The target was a bacterial four helix bundle protein.

Target sequence: MVHSHEDLEVWKRAMDLVDSIYGITNQLPDSERFGLVSQMQRASVSVPANIAEGCGRESTKDLLRHLAIAQGSLSELRTLILITQRRNYVKKEVTTENLKLSETVARLLSGFRRSLRKKLSEG

Starting nanobody, numbered sequentially along the chain: EVQVVESGGGLVQPGGSLRLSCAASGFTLSFSVYVIAWYRQAPGNQHERVAIINTNDNTYYRDSVKGRFTISRDNAKNTGYLQMNSLKSEDTAVYYCATWSGLYRLKSAGRMYWGQGTQVTVSS

Co-folded model of the target and the binder:
Amino acid sequence: MVHSHEDLEVWKRAMDLVDSIYGITNQLPDSERFGLVSQMQRASVSVPANIAEGCGRESTKDLLRHLAIAQGSLSELRTLILITQRRNYVKKEVTTENLKLSETVARLLSGFRRSLRKKLSEG
Amino acid sequence: EVQVVESGGGLVQPGGSLRLSCAASGFTLSFSVYVIAWYRQAPGNQHERVAIINTNDNTYYRDSVKGRFTISRDNAKNTGYLQMNSLKSEDTAVYYCATWSGLYRLKSAGRMYWGQGTQVTVSS
């Protein structure tokens, strides 16, 4: 049994994604400060924050609920990364790498949720 | 470790010009995947971003310097530049170069590397 969300691969990769998003948002124009910058930072932070909050809950059902919120925030973030790419704000190599990282986080989230659902149905 | 060193500061009269340089080293990847930005800080004030040139060479400027300052880079020399024209007394500050990357595989994505600063003084 995992005692801390800090041991989870999904949490570690989500934290890496936050760092990378700050690398992206810090290069956006000042006109986006209250637009894309704010939205991307909030969505990126929400992913590991909900993983951590869910792991602090006592029930598997509450954990699953928070992981669903994390997955929703990740979907929002992926759309925002694509918007920055379409705006040509950042070199495509940078946005493509971050999309790949978000895919890794999505797969880890899906796997974690699946495992927890199986555990609930078995017992 | 990524390091940056600023140079080119000095004392200049209002209306004058200076060119700042940001020499960078210690990259594990090409300098072209790093963003370069210039910040400044006058005594008692917060740091403010003056200009930025990103990895696709888009440039953005603080409104107060638009038309007077030009940021550029030479990736072969690992160097960024800030050309400052039509200088005003309110441009007096210590100018800092910062660099970072959003590239995940660097493991240091988002980490800002700062120089020690170079003084620019605009006075009659």

All structures and effects on binding were computed, and none was measured.

The first mutant combined N58F in the binder's CDR2 loop with S101R in CDR3. The starting nanobody, which served as the template, could not be placed reliably on the target, so its contacts were unknown. The double mutant was predicted to bind more weakly. It had no dependable pose either, and neither mutation was kept.

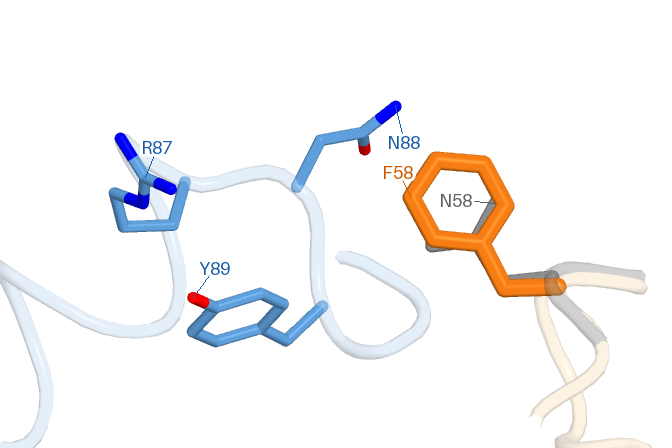
N58F is shown with target R87, N88 and Y89, the old side chain in gray, the new one in orange and the target residues in blue. In every panel, a dashed line is a polar contact in that particular model; the text counts only contacts that most of the models share.

Y60K exchanged an aromatic ring in CDR2 for a flexible cation. Following this mutation, the modelled complex showed impaired binding. Loss of the ring or addition of the charge may have mattered, but there was no trustworthy pose to distinguish them.

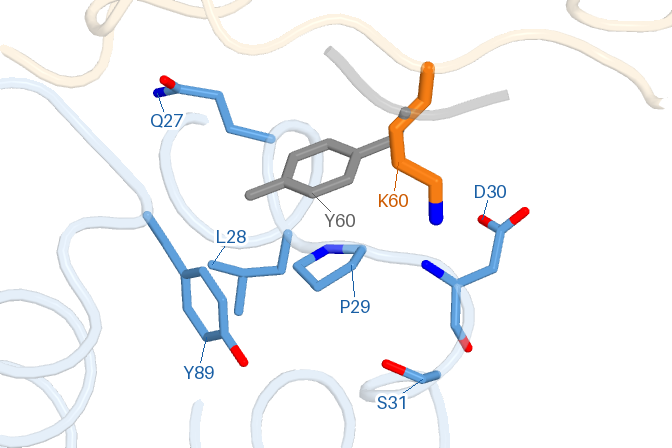
Y60K is shown with target Q27 to S31 and Y89.

Y104V and G110L shrank one CDR3 side chain and added another at a glycine. If tested, the pair would be expected to fall behind the template. Its placement remained uncertain, and the loss could not be assigned to either mutation.

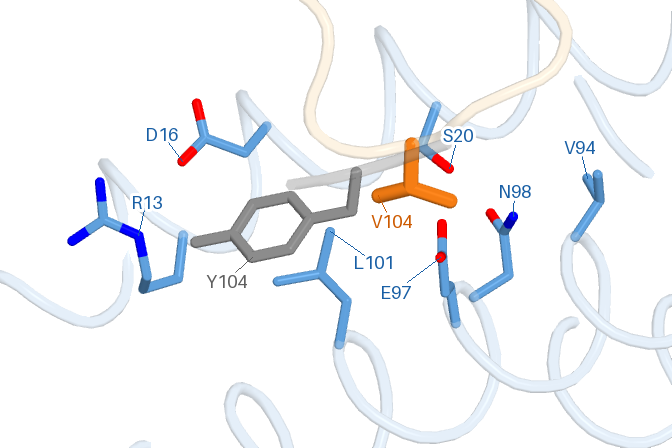
Y104V is shown with target residues including D16, E97 and L101.

L103F made an aliphatic CDR3 residue aromatic. This mutant was predicted to bind about as well as the template, which was retained. The ring lay against target E93, V94 and E97, a helical patch that apparently accommodated it without benefit.

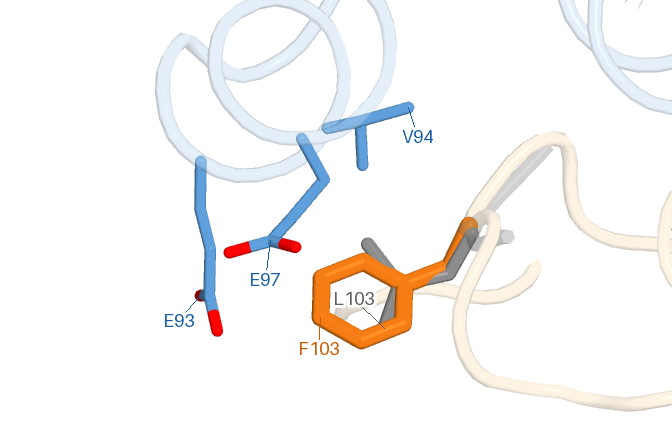
L103F is shown with target E93, V94 and E97.

G102Y put a large ring on the neighbouring CDR3 glycine. With this mutation, computed binding declined. No reliable contacts emerged to explain the result.

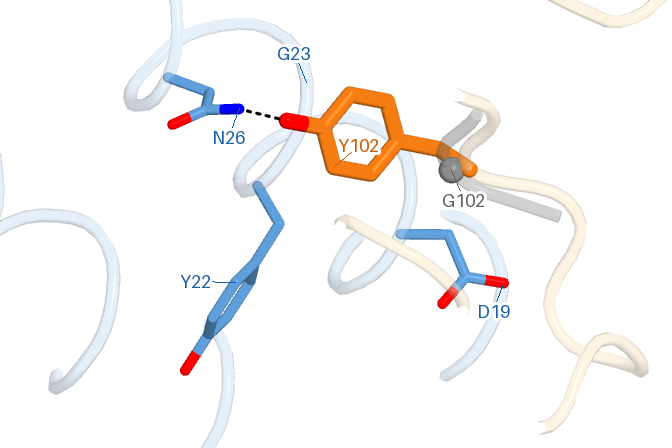
G102Y is shown with target D19, Y22, G23 and N26, the old binder laid onto the new pose.

T55V removed a hydroxyl in CDR2, while L103I moved a side-chain branch in CDR3. In a test, this mutant would be expected to trail the template. Its binding geometry was unresolved, as was the cause.

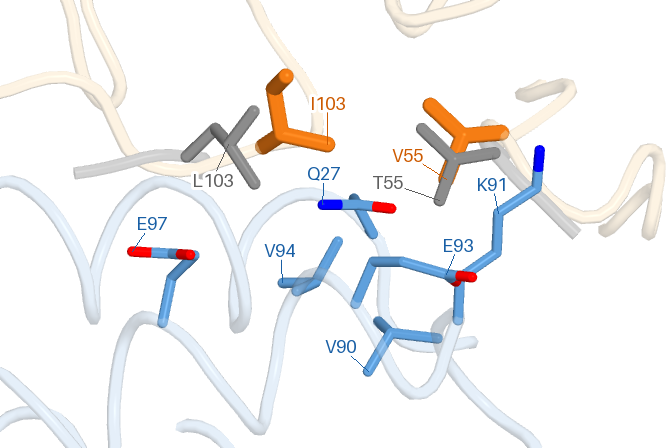
L103I and T55V are shown with target Q27, V90, K91, E93, V94 and E97.

G102D replaced the CDR3 glycine with a short acid. The mutant was predicted to bind on par with the template and was not adopted. The aspartate hydrogen-bonded to target Q27 and, through its backbone, to S20, while resting against G23, I24 and V94. These contacts may have offset the cost of confining a charge.

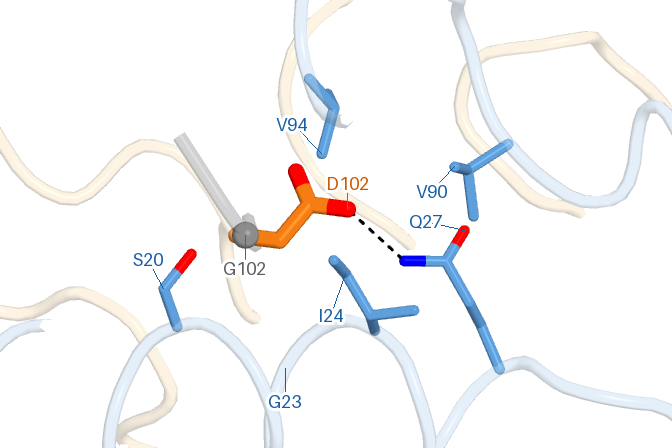
G102D is shown with target S20, G23, I24, Q27, V90 and V94.

N56P in CDR2 was paired with S101Q in CDR3. After these mutations, predicted binding was poorer. Proline restricts the backbone and removes its amide hydrogen, but without a credible pose neither mutation could be blamed.

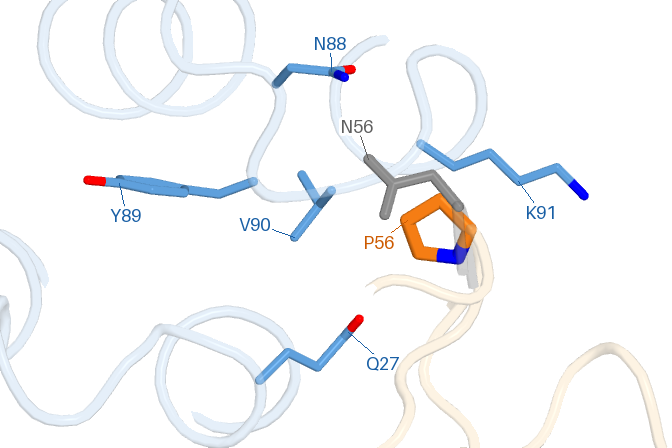
N56P is shown with target Q27 and N88 to K91.

V35A trimmed a branched CDR1 side chain, still in the starting nanobody, to a methyl group. If assayed, it would be expected to come out ahead, and it became the template. The complex now had a well-defined pose, with A35 against target Q27. Valine had perhaps been too bulky for so close an approach.

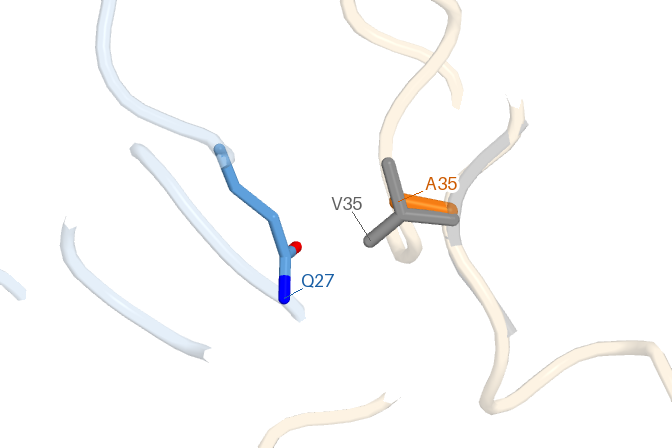
V35A is shown with target Q27.

Y104R replaced a CDR3 tyrosine that lay against target E97 and L101. The mutant was predicted to bind more weakly than the new template. Arginine still reached L101 but no longer rested on E97, and it came close to target R13. Repulsion between the two cations probably compounded the loss of the ring.

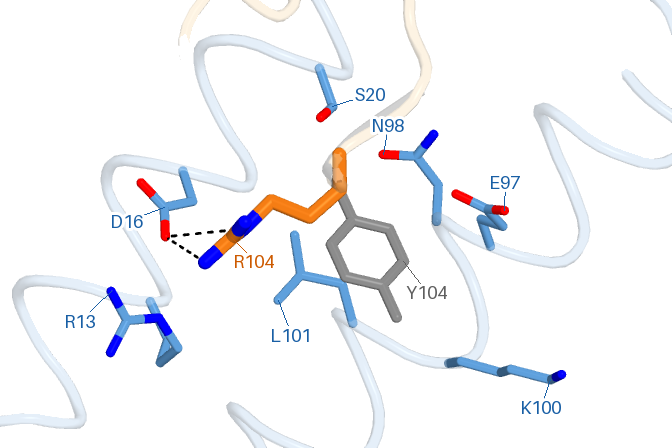
Y104R is shown with target residues including R13, E97 and L101.

T55G and Y60F were made together in CDR2. T55 had leaned on target Q27 and hydrogen-bonded to both Q27 and the K91 backbone, while Y60 had touched target P29. Following the two mutations, the modelled complex showed improved binding, and both entered the template. G55 only grazed target K91, F60 contacted target Y89 as well as P29, and binder N56 gained a hydrogen bond to the backbone of target V90. The loop may have settled more favorably, although neither mutation was examined alone.

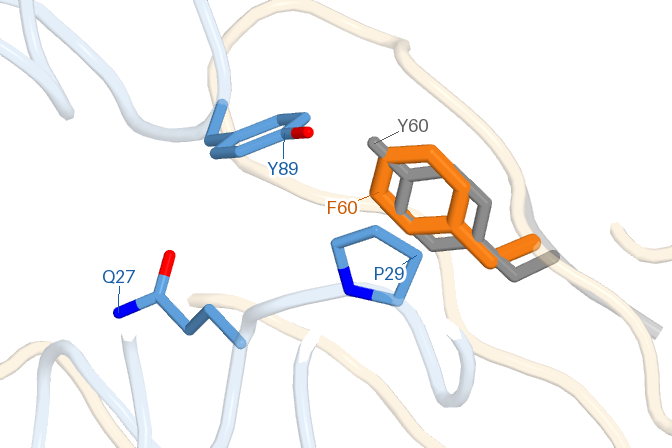
Y60F is shown with target Q27, P29 and Y89.

I52E introduced an acid where a CDR2 isoleucine pressed against target Q27. Put to a test, it would be expected to fall far behind the template. Glutamate scarcely reached target N26 and Q27. Binder R49 lost its hydrogen bonds to the target backbone at N26 and L28, and F60 shifted from target P29 to D30. New bonds from binder N54 to target Q27 and from binder N58 to the target Y89 backbone did not compensate. The nonpolar isoleucine seemed to support the contacts around it.

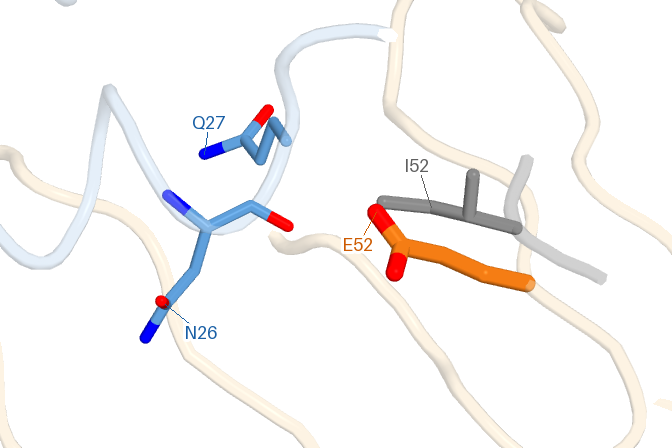
I52E is shown with target N26 and Q27.

G102Y was tried again on the current template, where the glycine backbone hydrogen-bonded to target N98. This mutant was predicted to bind far more weakly, and it could no longer be placed with confidence. Since aspartate had been tolerated in the starting nanobody, the likely problem was the size of the ring rather than a strict need for glycine.

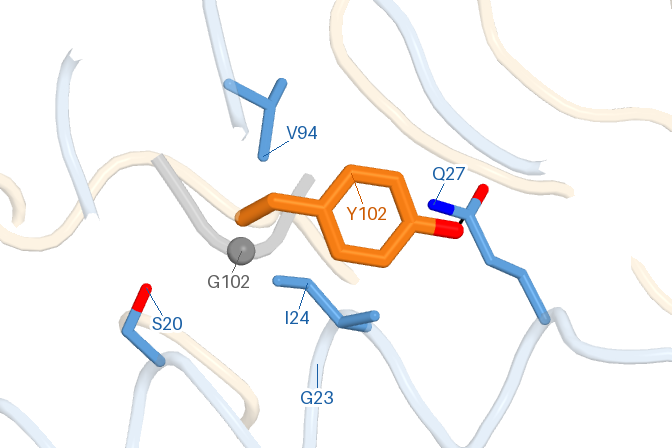
G102Y is shown with target S20, G23, I24, Q27 and V94.

R105Y replaced a CDR3 arginine that lay along target E97 and formed a salt bridge with it. After the mutation, computed binding was essentially unchanged, and the template kept arginine. Tyrosine preserved the packing on E97, although binder Y104 lost its own. New hydrogen bonds, from binder N54 to the target N88 backbone and from the G55 backbone to target K91, may have balanced the missing salt bridge.

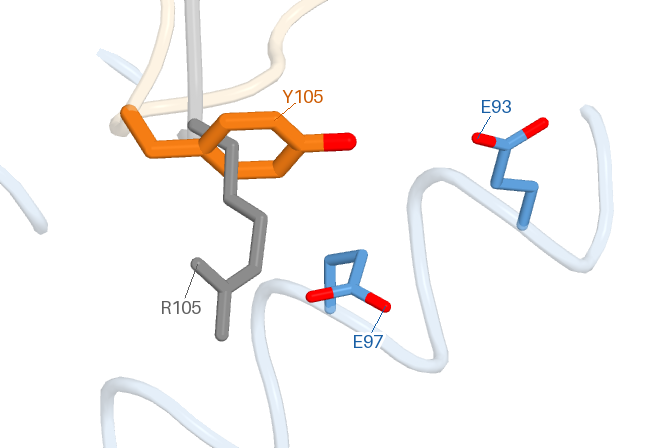
R105Y is shown with target E93 and E97.

W100F and L103F altered two CDR3 residues. W100 had covered target G23, N26 and Q27 and hydrogen-bonded to the G23 backbone, while L103 had sat on target E93, V94 and E97. If tested, the pair would be expected to finish far behind the template. F103 kept the same partners, and the N54 and G55 bonds appeared again, but F100 lost both interactions with G23. Phenylalanine lacks the indole NH, and L103F alone had been neutral earlier, so suspicion fell on W100F, though that comparison involved a different template.

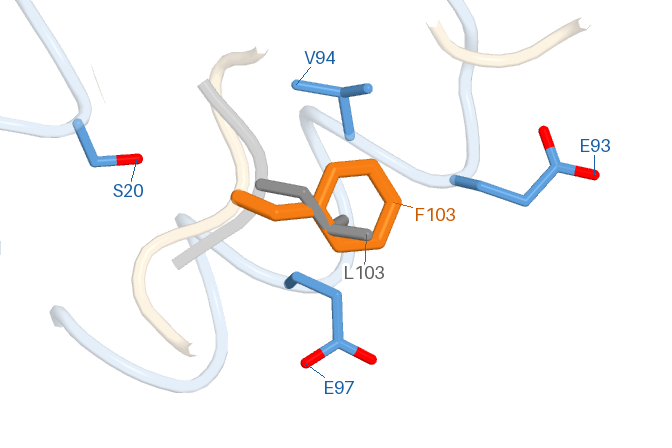
L103F is shown with target S20, E93, V94 and E97.

W100G removed the whole side chain that lay over target G23, N26 and Q27. The mutant was predicted to bind much more weakly than the template. No reliable pose remained, consistent with the indole acting as an anchor: a glycine in a helix, such as target G23, leaves room for a broad ring to approach the backbone.

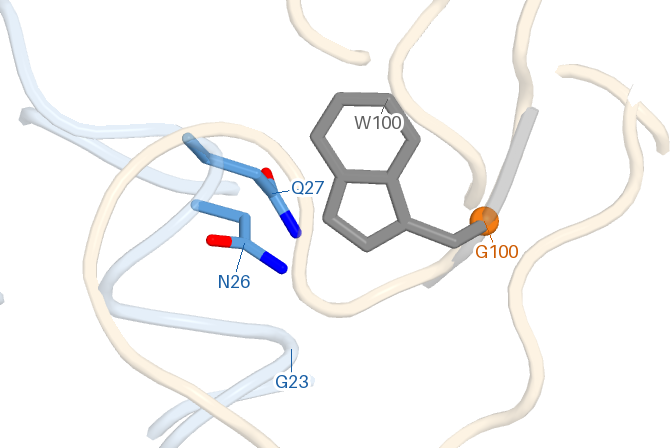
W100G is shown with target G23, N26 and Q27, the mutant laid onto the earlier design's pose.

N58V replaced a CDR2 asparagine that hydrogen-bonded to the backbone of target N88. Following this mutation, modelled binding improved, and valine was kept. It only brushed N88, but binder N54 now bonded to that backbone, and the G55 backbone bonded to target K91, while Y104 lost contact with target E97. The same shifts had accompanied R105Y without benefit, so the contacts did not fully explain the gain.

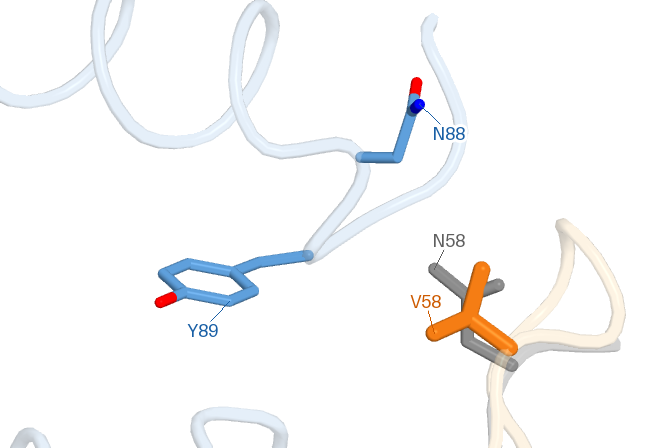
N58V is shown with target N88 and Y89.

The best design carried V35A, T55G, N58V and Y60F. Its interface was modelled with confidence, and its predicted binding was far better than that of the starting nanobody.

Final sequence: EVQVVESGGGLVQPGGSLRLSCAASGFTLSFSVYAIAWYRQAPGNQHERVAIINGNDVTFYRDSVKGRFTISRDNAKNTGYLQMNSLKSEDTAVYYCATWSGLYRLKSAGRMYWGQGTQVTVSS

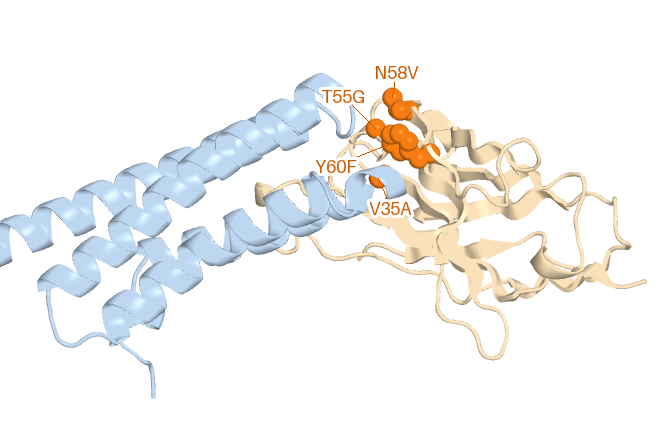
The whole final complex is shown with the target in pale blue, the binder in pale orange and the side chains that differ from the start as orange spheres.

Overall, the predictions favored a binder that enclosed target Q27 with a small residue at 35, a nonpolar isoleucine at 52 and a tryptophan at 100 that also reached target G23. The rest of CDR3 followed the target helices: the G102 backbone bonded to S20 and N98, L103 rested on E93, V94 and E97, and Y104 lay against D16 and L101. Binder R105 formed salt bridges with target E93 and E97, although tyrosine had served about as well.

Along the target's loops, the predictions favored glycine at 55 together with phenylalanine at 60, and valine at 58. Binder N54 and N56 supplied hydrogen bonds to the target backbone from N88 to V90, while framework R49 bonded to the backbone of target N26 and L28 and paired with D30. The predictions disfavored an acid at 52, lysine at 60, arginine at 104 near target R13, a bulky ring at 102 and loss of the indole at 100.